The target, a DNA-binding protein from Aurantimicrobium, posed a problem of mixed chemistry. Its site combined aromatic side chains and an accessible strand with many acidic residues and several arginines. A binder had to cover nonpolar surface while accommodating the charges around it.

Target sequence: MQTYFFDVEIEELDREDETWIDFFATRKFEAFFSWRDFQTYLNCYVEAETPGEVLDMVFTEIAKTELSVLRIVVDLIGVQDIAIDYSVSRETARLWANGHRRNGFPKRFTQVGNKSAWARSDVHAWAVKNNLAREATEQPLPIDVVEMFNGDLARSRIGNELRPLTVSLSE

Starting design, a 65-residue minibinder: MRLFRRYRRRPLTPREERLRDEALRRAEEVLRRYGGPVVIALNFDGGILLVYYLESEAARRRRRR

A model of the two together, with the target as the first chain:
Amino acid sequence: MQTYFFDVEIEELDREDETWIDFFATRKFEAFFSWRDFQTYLNCYVEAETPGEVLDMVFTEIAKTELSVLRIVVDLIGVQDIAIDYSVSRETARLWANGHRRNGFPKRFTQVGNKSAWARSDVHAWAVKNNLAREATEQPLPIDVVEMFNGDLARSRIGNELRPLTVSLSE
Amino acid sequence: MRLFRRYRRRPLTPREERLRDEALRRAEEVLRRYGGPVVIALNFDGGILLVYYLESEAARRRRRR
């Protein structure tokens, strides 16, 4: 049994509206509501055996509500976040990230401007392999699971509003 | 940082205090990540529901403009 943590972006919820309290009264996992400007998040901490069980638990409970899911947040971290997560200096984290210290650091997920970003789950897996973290009681939701779910969610929206896509794989 | 309590009937047990403290630690991490506000709730046996509404000073100042 492990605790998986991740955030779900939902359609904007009035932070003054007490309807979110009803969600707290009936939920079967730890969750918070948070905002960044007009973006609203459900911050989840779920004890489960597998990521699939996590998704079943969370989205079954959300489906009982009027909350509208946009996506699971792709949890990306930078050098400063790595330094904080593993209790090392920013310089040590930078040396890991550029390959100058230790082997096999994950490829970056993306870059925004001059700042590289990595999936938190990739860095966590690397850190466990390198004895820089234990298999903790808390772990991020794996990036492939996040991408699969978000893809399924997007496909559902397209199927409801657009004609099915046809992909030809002929040679 | 701003805290709200909705229901308080008895002192929290040590286990409940640990759960509250862990939730607050997690909430501070979320607040740092997103800027806030963050709302957490702790629902304990005996009908105790504690609700905390956390926000940074900067976010509160922006909201009060």

All structures and outcomes here were computed, and no affinity was measured. Each mutant was built on the running best and compared with it. Mutations always refer to the binder.

## Mutant 1

Against the running best, the mutant combining alanine 27 to phenylalanine and valine 51 to tyrosine lost heavily on predicted affinity. In the binder's first helix, Ala27 had rested on target Phe32, while Val51 in its second strand met target Trp20. No reliable complex emerged, so crowding by the added rings was only a possibility.

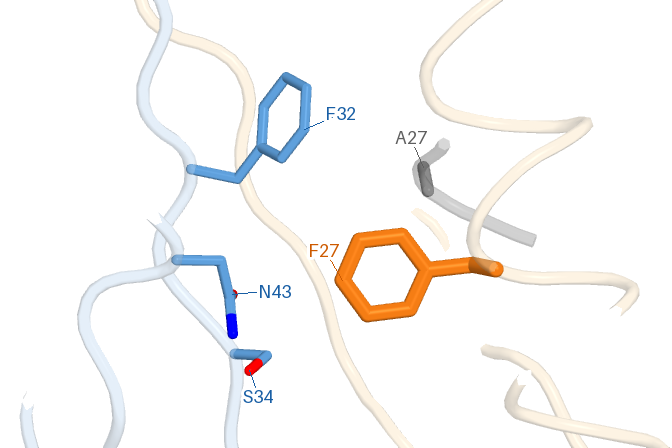
Alanine 27 to phenylalanine near target Phe32, Ser34 and Asn43, with the old side chain gray, the new one orange and target residues blue. Here and below, any dashes link polar atoms that lie close in one sampled model; the text counts only contacts that most of the models share.

## Mutant 2

Together, glutamate 22 to arginine, alanine 27 to glycine, arginine 33 to methionine and isoleucine 40 to lysine were a predicted loss for binding. Binder Ala27 and Ile40 had contacted target Phe32, and Arg33 had paired with target Asp7. The new placement was uncertain, but glycine and lysine plausibly made poorer partners for an aromatic ring.

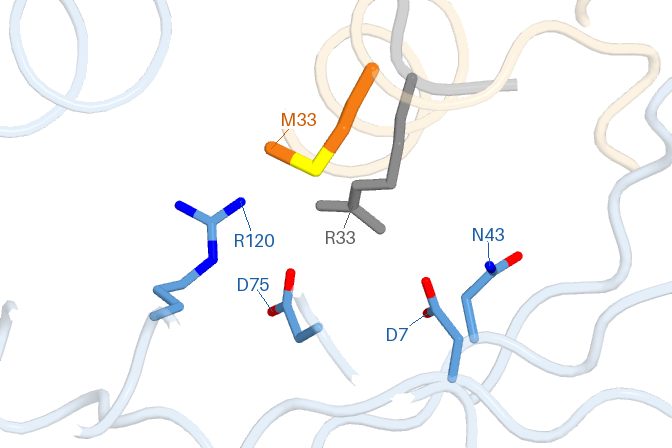
Arginine 33 to methionine, overlaid on the earlier pose, with target Asp7 and Arg120.

## Mutant 3

On this prediction, arginine 26 to isoleucine with valine 39 to alanine would make binding much weaker. Binder Arg26, in the first helix, had formed a salt bridge with target Glu138, and Val39, in the first strand, had touched target Trp20, Phe24 and Trp35. The model found no dependable arrangement, leaving the cause unresolved.

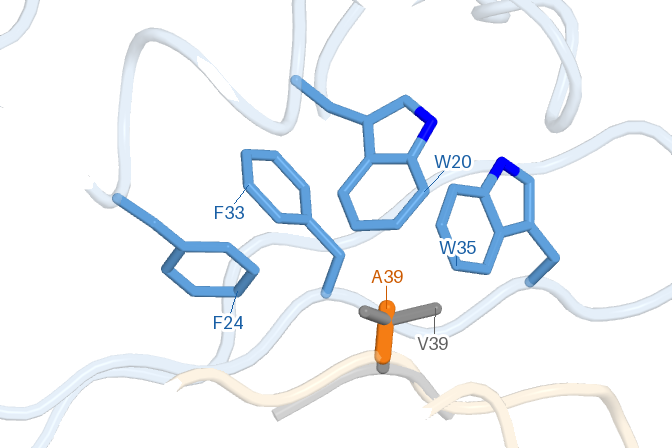
Valine 39 to alanine beside target Trp20, Phe24 and Trp35.

## Mutant 4

Changing proline 37 to valine and valine 38 to alanine improved computed binding. Both strand positions kept their target partners, Arg15 and Trp35 for the first and Phe32 and Ser34 for the second. Binder Arg33 switched from target Asp7 to Asp85, and binder Asn43 gained a hydrogen bond to the backbone of target Ala25. Valine suits a strand better than proline, which may have helped the binder settle. This mutant became the running best.

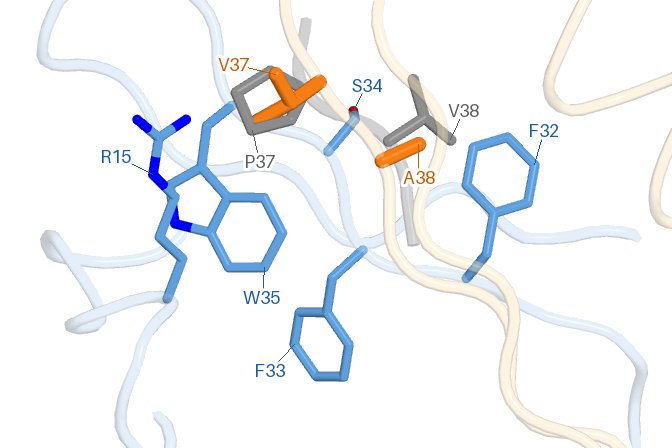
Proline 37 to valine and valine 38 to alanine along target Phe32 to Trp35.

## Mutant 5

The mutant with arginine 32 to lysine and alanine 38 to tyrosine was predicted to bind far less favorably than the running best. Binder Arg32 had only grazed target Ile84, whereas Ala38 had sat against target Phe32 and Ser34. Tyrosine may have been too large there, although no trustworthy pose was available to confirm it.

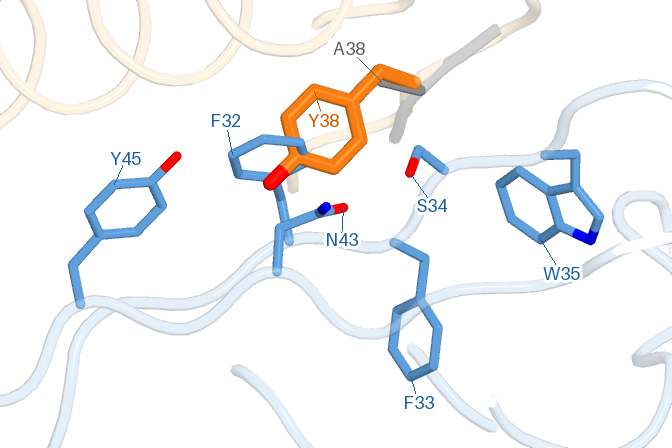
Alanine 38 to tyrosine, overlaid on the earlier pose, with target Phe32 and Ser34.

## Mutant 6

Predicted affinity following arginine 25 to valine and arginine 62 to glutamine turned out essentially unchanged. Binder position 25 gave up a salt bridge to target Glu138, and position 62, in the second helix, lost a marginal contact with target Asp37. Both interactions appeared dispensable, but the mutations were not retained.

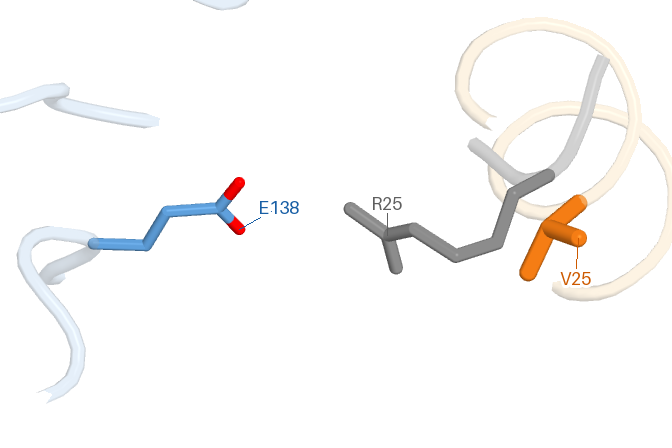
Arginine 25 to valine near target Glu138.

## Mutant 7

The mutant carrying valine 39 to alanine and isoleucine 40 to valine won on predicted affinity. Binder Ala39 kept the backbone hydrogen bond to target Phe33 and the contact with Trp35, and also reached Trp20. Val40 stayed on target Phe32, while binder Arg25 lost its bridge to Glu138. Smaller side chains may have let the strand seat better, so Ala39 was not inherently harmful despite mutant 3. Both mutations were carried forward.

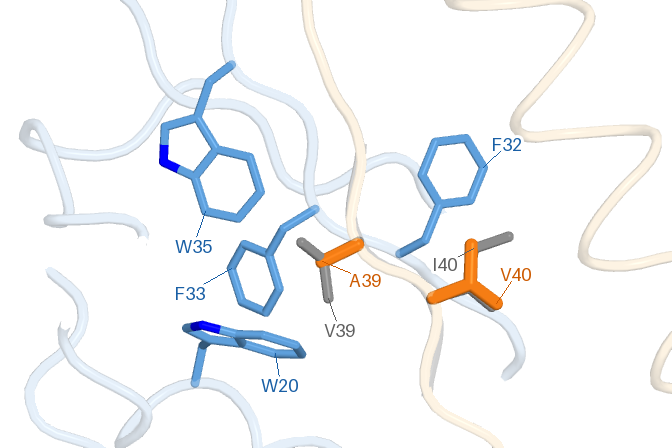
Valine 39 to alanine and isoleucine 40 to valine with target Trp20, Phe32, Phe33 and Trp35.

## Mutant 8

Arginine 26 to phenylalanine, alanine 27 to threonine, alanine 41 to isoleucine and tyrosine 53 to tryptophan were jointly a large loss for modelled binding. The set removed binder Arg26's charge beside target Glu138 and added bulk facing target Phe32 and Trp20. The complex could not be placed with confidence, and no single mutation could be blamed.

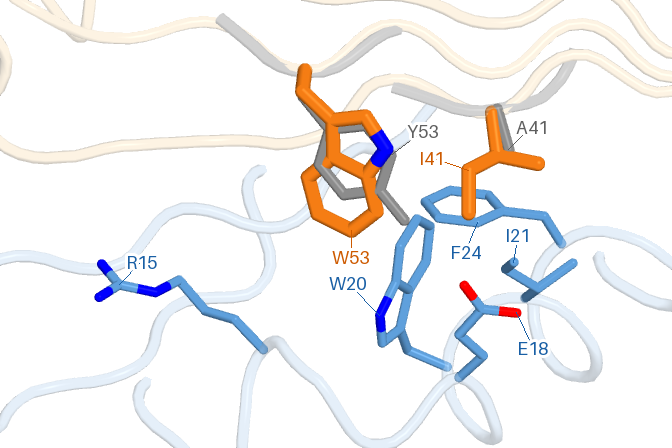
Tyrosine 53 to tryptophan and alanine 41 to isoleucine, overlaid on the earlier pose, near target Trp20 and Phe24.

## Mutant 9

By prediction, glutamate 22 to arginine with valine 30 to tyrosine would make binding stronger. In the first helix, Arg22 traded a likely repulsion from target Glu138 for a salt bridge with target Glu30. Binder Tyr30 kept valine's contact with target Phe32 and added hydrogen bonds to target Asp7, Arg36 and Asn43, its ring and hydroxyl matching this mixed surface. Binder Tyr34 also gained a hydrogen bond to target Arg120. Either mutation could have contributed, and both entered the running best.

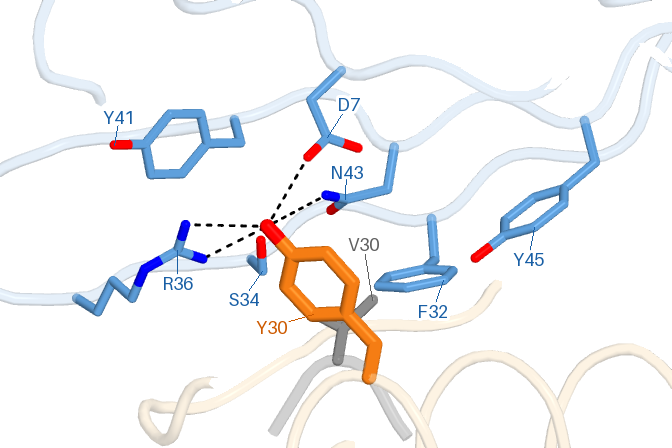
Valine 30 to tyrosine among target Asp7, Phe32, Arg36 and Asn43.

## Mutant 10

Arginine 26 to glutamate with alanine 41 to isoleucine reduced predicted binding. Binder Arg26 had bridged target Glu30 and Glu138, and glutamate put a negative charge beside both. That repulsion probably outweighed the extra packing of binder Ile41 against target Trp20 and Ile21.

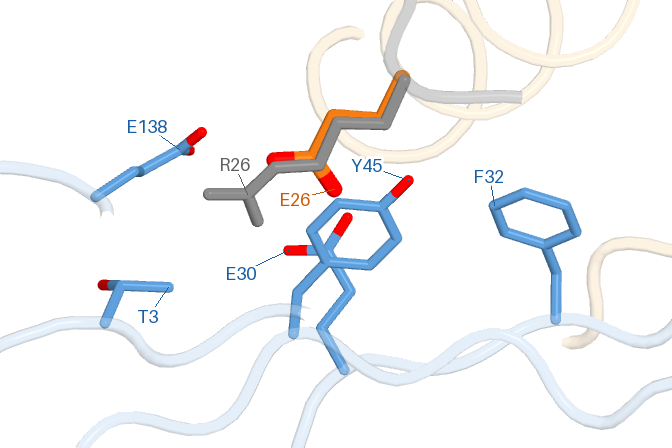
Arginine 26 to glutamate near target Glu30, Tyr45 and Glu138.

## Mutant 11

In the modelled complex, the mutant with arginine 22 to asparagine and arginine 33 to phenylalanine bound less favorably. Salt bridges disappeared between binder position 22 and target Glu30, and between position 33 and target Asp81 and Asp85. Binder Tyr34 also lost its hydrogen bond to target Arg120. The neutral replacements hardly reached the acids, suggesting a need for long, positive side chains.

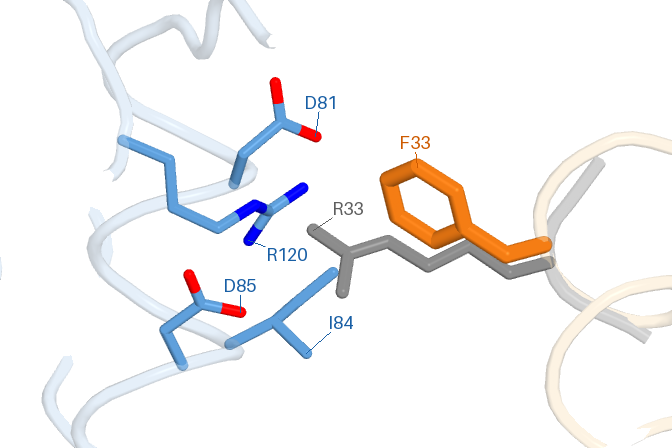
Arginine 33 to phenylalanine near target Asp81, Asp85 and Arg120.

## Mutant 12

Computed affinity after asparagine 43 to valine and arginine 62 to histidine came out about the same. Binder position 43 exchanged its hydrogen bond to target Ala25 for packing on Phe24, and position 62 lost a salt bridge to target Asp37. New contacts with target Ile21 and Glu18 may have compensated. The running best was unchanged.

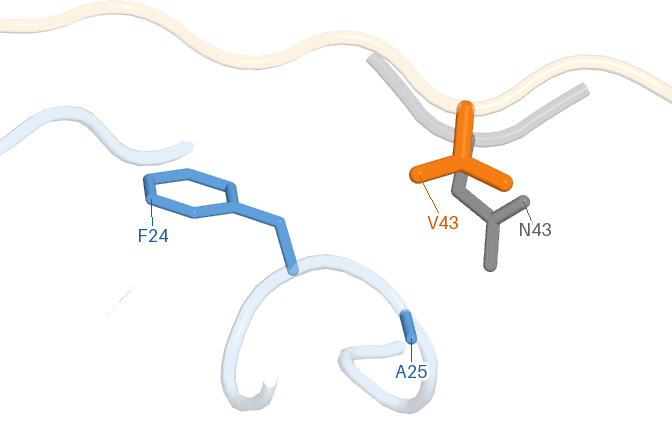
Asparagine 43 to valine beside target Phe24 and Ala25.

## Mutant 13

Against the running best, alanine 23 to tyrosine with tyrosine 30 to histidine lost on predicted affinity. Binder Tyr23 packed against target Glu30. His30 hydrogen-bonded to target Ser34 and Arg36 but no longer to Asp7 or Asn43, and binder Tyr34 let go of target Arg120. Histidine was probably too short to span tyrosine's network.

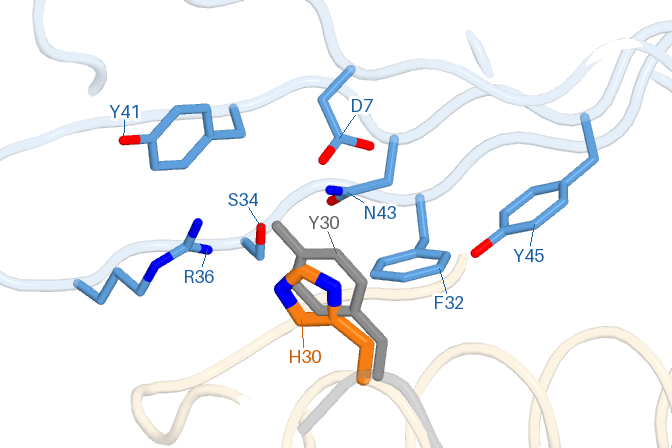
Tyrosine 30 to histidine with target Asp7, Ser34, Arg36 and Asn43.

## Mutant 14

Arginine 26 to isoleucine with tyrosine 53 to isoleucine was a loss for predicted binding. Binder Ile26 still touched target Tyr45 but could not pair with Glu30 or Glu138, while position 53 remained on target Trp20. The missing charge was the likelier cause.

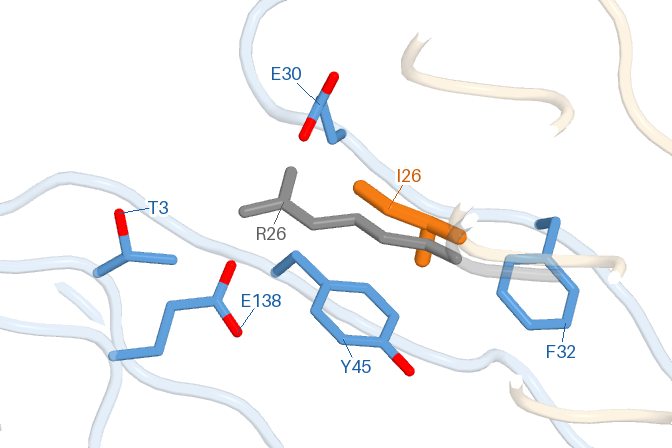
Arginine 26 to isoleucine near target Glu30, Tyr45 and Glu138.

## Mutant 15

On this prediction, arginine 26 to tyrosine, arginine 33 to leucine, alanine 41 to phenylalanine and arginine 62 to glutamate would make binding much weaker. Binder Tyr26 hydrogen-bonded to target Glu138, Phe41 reached target Trp20, and Arg22 gained a bridge to target Glu47. These gains apparently could not offset the loss of every salt bridge from the three replaced arginines.

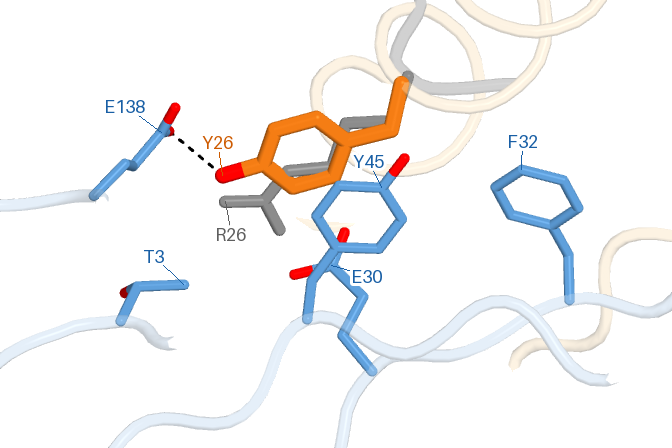
Arginine 26 to tyrosine near target Glu30, Tyr45 and Glu138.

## Mutant 16

Tyrosine 30 to histidine with alanine 38 to valine reduced computed binding. Binder His30 touched target Phe32 and Ser34 but made none of tyrosine's hydrogen bonds, and Val38 lost contact with target Ser34. Binder Tyr34 again parted from target Arg120. This second result with histidine supported tyrosine at position 30, though neither mutant isolated it.

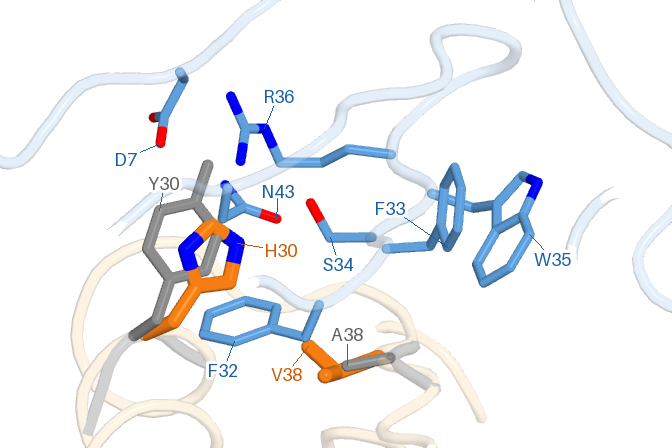
Tyrosine 30 to histidine and alanine 38 to valine with target Asp7, Phe32, Ser34 and Arg36.

## Mutant 17

The mutant with asparagine 43 to glutamate, leucine 49 to isoleucine, tyrosine 53 to arginine and arginine 64 to alanine was predicted to bind more favorably than the running best. Binder Arg53 left target Trp20 for a salt bridge with Glu18 and a hydrogen bond to the Arg15 backbone, a plausible fit for this acidic edge. Ile49 packed on target Asp22 and Ala25, Glu43 moved to target Thr26, and position 64 remained out of steady contact. Binder Ala39 and Ala41 shifted onto target Ile21. All four mutations were kept, with the credit undivided.

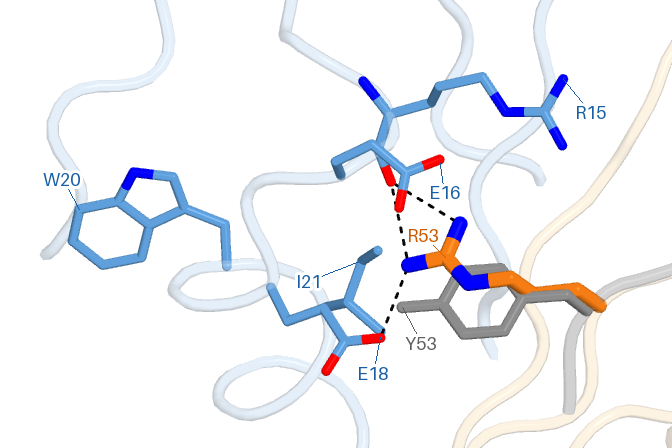
Tyrosine 53 to arginine near target Arg15, Glu18 and Trp20.

## Mutant 18

Predicted affinity following arginine 33 to lysine and leucine 42 to glutamate turned out far lower. Binder Lys33 lost the bridge to target Asp85 yet stayed near the like-charged Arg120, suggesting that positive charge alone was insufficient. Glu42 only brushed target Arg27 and may have disturbed the strand, since binder Ala39, Ala41 and Val51 all left target Ile21.

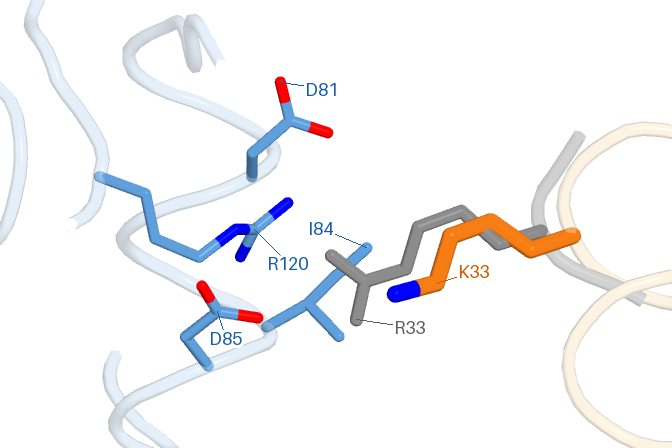
Arginine 33 to lysine near target Asp85 and Arg120.

## What the predictions favored

The best design was mutant 17, which combined its mutations with those of mutants 4, 7 and 9. It had a confidently modelled interface and was predicted to bind far better than the start.

Final sequence: MRLFRRYRRRPLTPREERLRDRALRRAEEYLRRYGGVAAVALEFDGGIILVYRLESEAARRRRAR

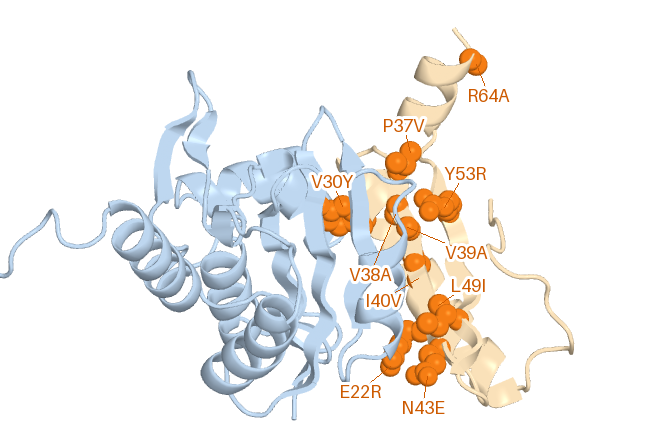
The final complex, with the target pale blue, the binder pale orange and side chains that differ from the start as orange spheres.

The predictions favored a binder strand hydrogen-bonded to the backbone of target Phe33 and Trp35, with compact side chains: valine at 37 and 40, and alanine at 38, 39 and 41. Along the helix, they favored alanine at 27 against target Phe32 and tyrosine at 30 reaching target Asp7, Arg36 and Asn43. Around this core, arginines at binder positions 22, 26, 33 and 53 met target Glu30, Glu138, Asp85 and Glu18, while Ile49 and Val51 covered the target helix near Ile21 and Ala25. The arginines at 25 and 62 appeared expendable.

Because mutations always came in groups, each preference remained an inference. The predictions argued against added bulk at binder positions 27, 38 and 41, histidine at 30, and any of the tested replacements for Arg26 or Arg33.